The target is the head decoration protein from Desulfosarcina.

Target sequence: MEVQDTEVVSQLIAGETHEMKPVTIASGAGELARGTVLGLVTASNQYNQHNPAGSDGTETARAILVGDVDATSEDVSALAYVLGKFRTSDLIWPGGITDTQKEAALLDLQDRGILVDTDWS

Starting antibody Fv, numbered sequentially along each chain (H: marks heavy-chain residues, L: light-chain residues, and target residues have no prefix): VH: EVKLLESGPGLVQPSQTLSLTCTVSGFSLSTRSVSWVRQPPGKGLEWIAAIFGNGVKKYNSALKSRLSINRDTSKSQVFLKMNSLQTEDTAIYFCTRLMGNTEDGYWGPGTMVTVSS VL: DIQMTQSPPSLSASLGDKVTITCQASQDVYELLAWYQQKPGKAPRQLIRYVSNLDLGTPSRFSGSGSGRDFSFSISNVASEDIASYYCLQWFDLYTFGAGTKLEIK

All structures and outcomes below are predictions from a model, and none has been checked by experiment.

The first step, H:T31E + H:R32K in CDR-H1, outperforms the starting design in silico. H:R32 lies against target E31, D70 and T72 and forms a salt bridge with D70. The lysine keeps that bridge and adds a hydrogen bond to T72, so its amine serves both the acid and the hydroxyl of this loop. Position H:31 stays at the fringe, only grazing target E31, while L:Y30 picks up contact with L79. The gain cannot be assigned to either change alone, and both enter the parent sequence, the best design so far.

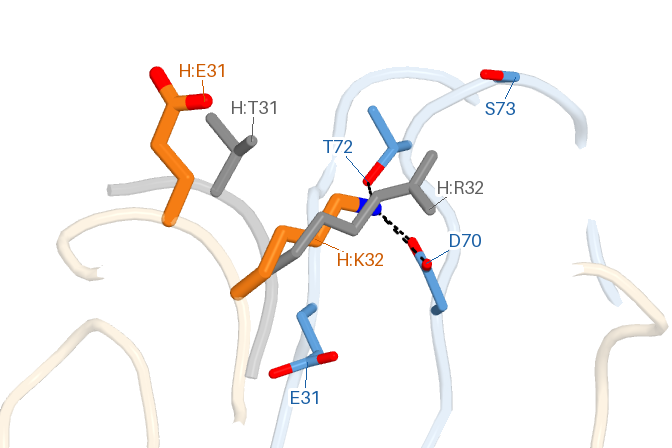
H:T31E + H:R32K beside target E31, D70, T72 and S73, with old side chains in gray, new ones in orange and target residues in blue. Each close-up shows one of several predicted models, with close polar atoms joined by dashes; the text counts only contacts that most of the models share.

Next, H:K32P + L:L32H is predicted to be severely damaging. The model no longer places the antibody with confidence, so there are no new contacts to read. Proline cannot supply the lysine's bonds to D70 and T72 and may distort CDR-H1. The histidine replaces a CDR-L1 leucine that only brushes V66 and G67, and it may share the blame. The parent sequence stands.

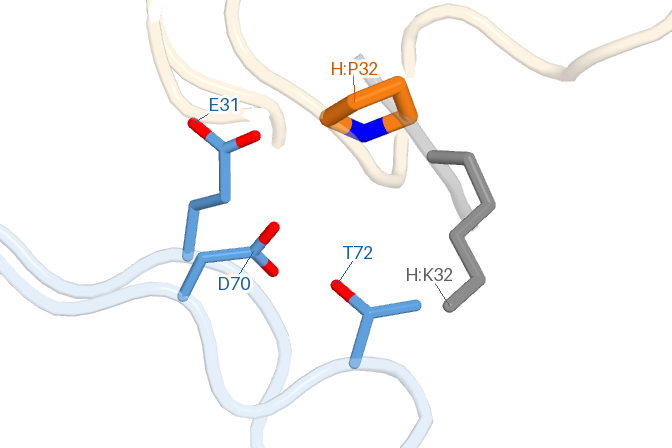
H:K32P with target E31, D70 and T72.

L:Y30H + L:N53I is predicted to be advantageous. In CDR-L1, the tyrosine rests on M20 and L79, two hydrophobic strand residues, and the smaller histidine ring retains only M20. Position L:53, in CDR-L2, has no consistent contact before or after. The contacts do not explain the improvement. Both changes are carried forward.

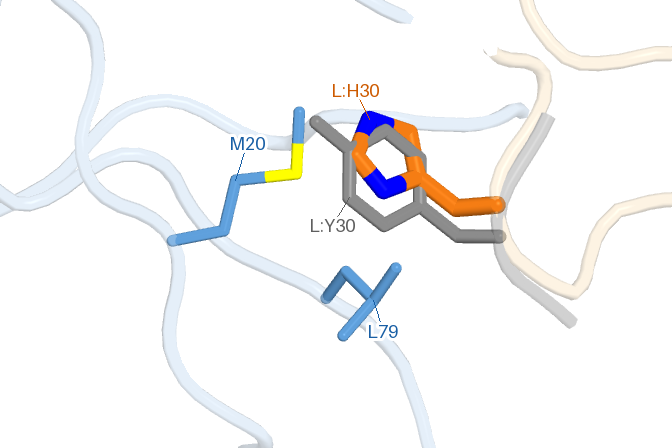
L:Y30H with target M20 and L79.

With L:L32R + L:D93N, predicted binding diminishes sharply. The antibody adopts a different pose, in which the arginine hydrogen-bonds to Q49 and to the backbone of target A29 and E31. In CDR-L3, L:D93 had formed a salt bridge with R34, whereas the neutral asparagine ends up against T72. Removing an acid and adding a base near R34 plausibly destabilizes the original arrangement, and the new hydrogen bonds do not appear to compensate. Neither change is kept.

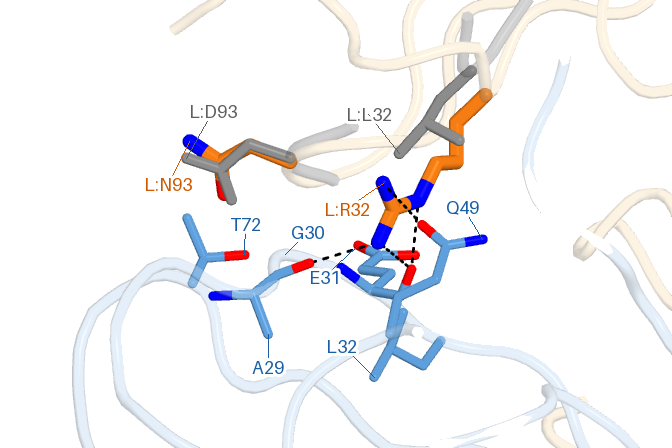
L:L32R + L:D93N with target A29, G30, E31, L32, Q49 and T72, the old binder overlaid on the new pose.

The step L:L32N + L:F92A also underperforms by a wide margin in silico. The ring of L:F92, in CDR-L3, covers M20, R34 and V66. Alanine preserves the backbone hydrogen bond to R34 but gives up that coverage, and the asparagine merely grazes G67. L:W91 gains contact with D68, including a hydrogen bond to its backbone, while H:K32 shifts its packing from D70 to target E31. Lost hydrophobic burial is a likely cost, though the pair leaves its source uncertain. The parent sequence is unchanged.

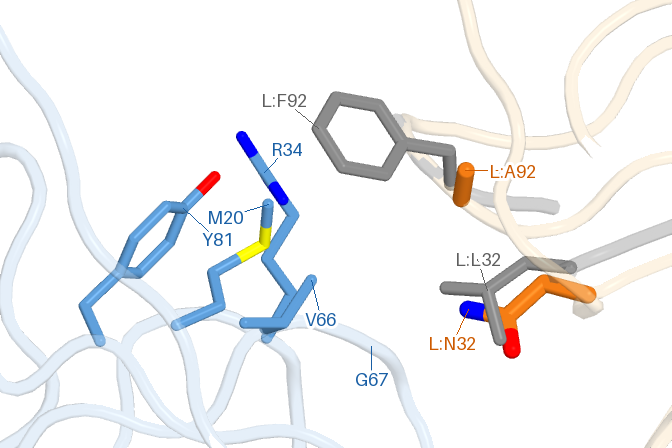
L:L32N + L:F92A with target M20, R34, V66, G67 and Y81.

On its own, L:Y95S is predicted to diminish binding. The CDR-L3 tyrosine hydrogen-bonds to D68, but serine makes no lasting contact, presumably because its hydroxyl cannot reach as far. The effect spreads to the heavy chain: H:N101 gains V76, but H:K32 loses its packing with T72 and H:R97 loses a salt bridge with D70. The tyrosine stays.

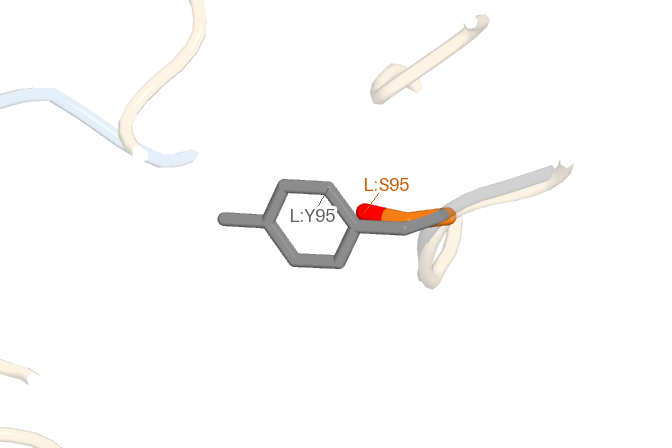
L:Y95S with the old binder overlaid on the new pose and no target residue near enough to be drawn.

L:E31F, in CDR-L1, is predicted to boost binding. The glutamate hardly reaches L79, whereas phenylalanine settles onto P22, A78 and L79. These nonpolar strand residues offer nothing to a carboxylate and likely favor a ring that can bury them. L:L32 and L:F92 now meet L79 too, and L:Y50 meets S77, although H:K32 packs less closely with D70 and L:F92 with R34. This change is isolated, so the gain is its own, and it joins the parent sequence.

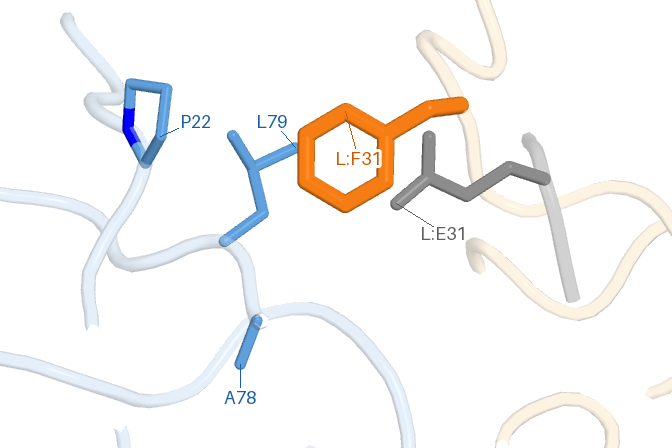
L:E31F with target P22, A78 and L79.

The pair H:K58R + H:G100P outperforms the parent sequence in silico. In CDR-H2, the lysine's salt bridge with D68 gives way to a hydrogen bond from the longer arginine to the backbone of R34. Position H:100 has no persistent target contact as either residue, but proline may stiffen CDR-H3 between H:M99 and H:N101, which both engage the D68–D70 stretch. Either effect could account for the gain, and both changes are retained.

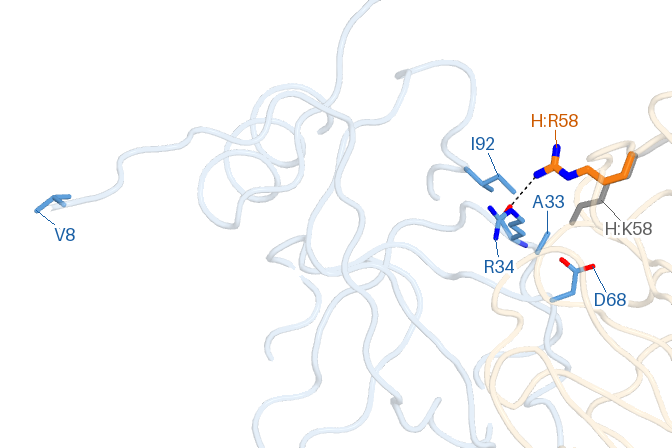
H:K58R with target V8, A33, R34, D68 and I92.

The reversion H:K32R is predicted to be tolerated, with essentially no difference from the parent sequence. Arginine keeps the D70 salt bridge and trades the hydrogen bond to T72 for packing against target E31 and T72. In this background, the positive charge seems to matter more than which residue carries it. The lysine remains.

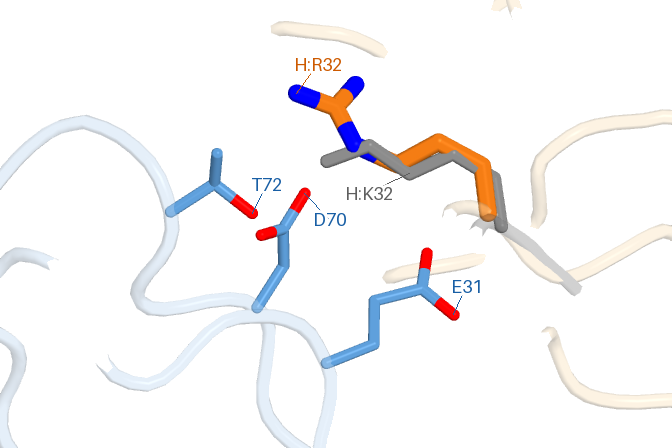
H:K32R with target E31, D70 and T72.

L:Y50F, in CDR-L2, comes out about level in silico. The tyrosine sits against S77 and hydrogen-bonds to its backbone. Phenylalanine loses the bond and keeps the ring contact, suggesting that the hydroxyl adds little net benefit at this strand. The parent sequence keeps its tyrosine.

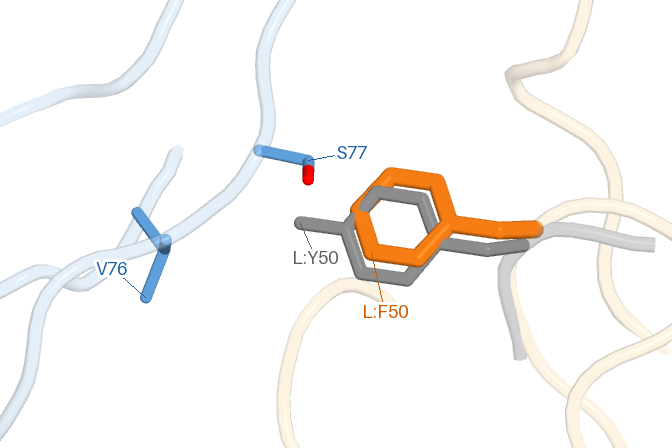
L:Y50F with target V76 and S77.

For L:L32P + L:Y50E, the prediction is diminished binding. Proline still touches L79, as the leucine does, but glutamate only skims S77. L:F31 moves off P22 and gains S77, and L:W91 loses G67. Since the hydroxyl at L:50 appears dispensable, replacing the ring with a charge is a plausible cause, although proline may also reshape CDR-L1. The pair is dropped.

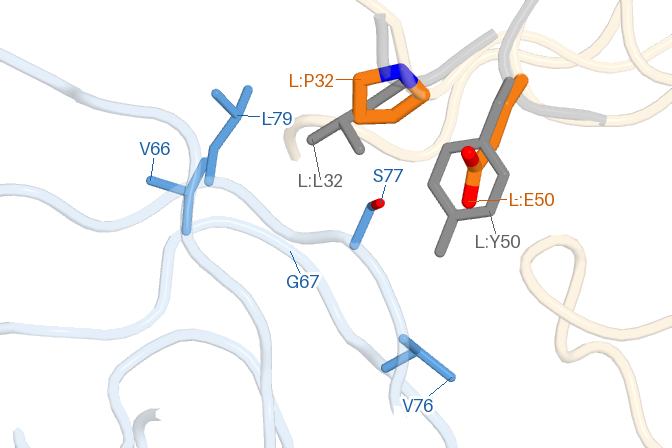
L:L32P + L:Y50E with target V66, G67, V76, S77 and L79.

The single change H:F52N is predicted to be damaging. This CDR-H2 phenylalanine spans target E31, A33 and D68, while asparagine makes only glancing contact with E31 and A33. H:V56 also loses I92, and a new salt bridge from H:R58 to D68 does not rescue the design. Despite the nearby acids, the site seems to prefer a broad nonpolar face to a small amide. H:F52 stays.

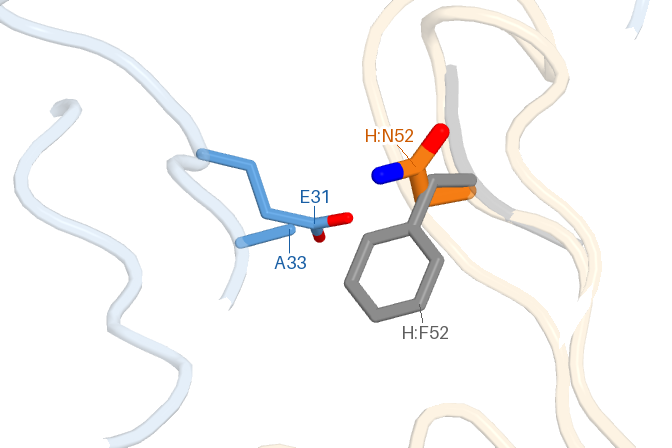
H:F52N with target E31 and A33, the old binder overlaid on the new pose.

L:F31Y + L:W91R underperforms heavily in silico. The tyrosine keeps A78 and L79 and adds a hydrogen bond to the L79 backbone, but it leaves P22. In CDR-L3, L:W91 lies over G67 and hydrogen-bonds to the D68 backbone, whereas arginine finds no stable partner, even with an acid nearby. L:L32 and L:F92 lose L79 and L:Y50 loses S77, though L:F92 regains packing with R34. A flat ring probably fits over glycine better than a flexible charged chain does, but the two effects cannot be separated. Neither change is adopted.

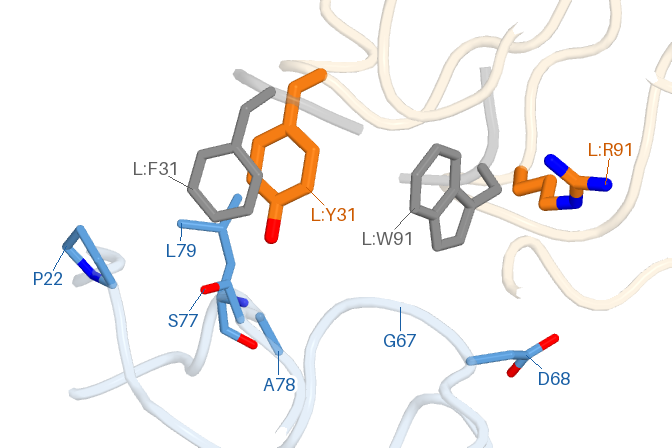
L:F31Y + L:W91R with target P22, G67, D68, S77, A78 and L79.

L:W91K + L:D93E is predicted to weaken binding. Glutamate preserves the aspartate's packing and salt bridge with R34, but lysine holds none of the tryptophan's contacts. The light chain again loosens, with L:F31 losing P22, L:L32 losing L79 and L:Y50 losing S77. New heavy-chain contacts, from H:R97 to target E31, H:P100 to D68 and H:N101 to V76, do not offset this. The similar losses in both L:W91 variants suggest that the tryptophan helps seat its neighbors. The parent sequence stands.

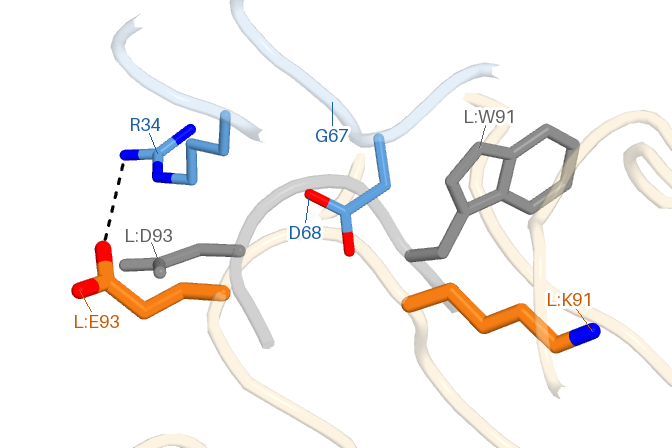
L:W91K + L:D93E with target R34, G67 and D68.

The best design overall carries H:T31E + H:R32K + H:K58R + H:G100P + L:Y30H + L:E31F + L:N53I. It far outperforms the starting design in silico, and its interface is predicted with confidence.

Final sequence: VH: EVKLLESGPGLVQPSQTLSLTCTVSGFSLSEKSVSWVRQPPGKGLEWIAAIFGNGVKRYNSALKSRLSINRDTSKSQVFLKMNSLQTEDTAIYFCTRLMPNTEDGYWGPGTMVTVSS VL: DIQMTQSPPSLSASLGDKVTITCQASQDVHFLLAWYQQKPGKAPRQLIRYVSILDLGTPSRFSGSGSGRDFSFSISNVASEDIASYYCLQWFDLYTFGAGTKLEIK

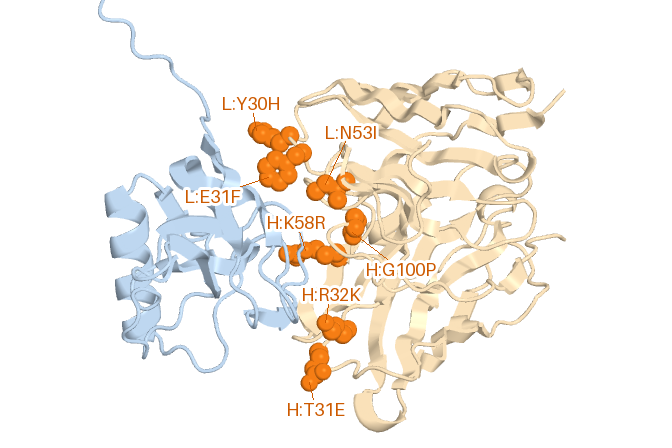
The whole final complex, with the target in pale blue, the binder in pale orange and side chains that differ from the start as orange spheres.

For this target, the predictions favor a binder that grips the loop from V66 to T72 and covers the nonpolar strand surface beside it. On the loop, they favor lysine or arginine at H:32 for D70, tyrosine at L:95 to reach D68, and tryptophan at L:91 over G67. H:M99 and H:N101 also line this loop and H:S33 hydrogen-bonds to target E31, though none of them was varied. Around A33 and R34, they favor phenylalanine at H:52 and an acid at L:93, with arginine at H:58 supported only as part of a pair. On the strands, they favor phenylalanine at L:31 over P22, A78 and L79, phenylalanine at L:92 over M20 and L79, and either aromatic ring tried at L:50 against S77.

The predictions argue against shrinking H:F52 or L:Y95 to small polar residues. With less certainty, because the changes came in pairs, they also disfavor proline at H:32, replacing L:L32, trimming L:F92, neutralizing L:D93, and putting charges in place of the rings at L:50 and L:91.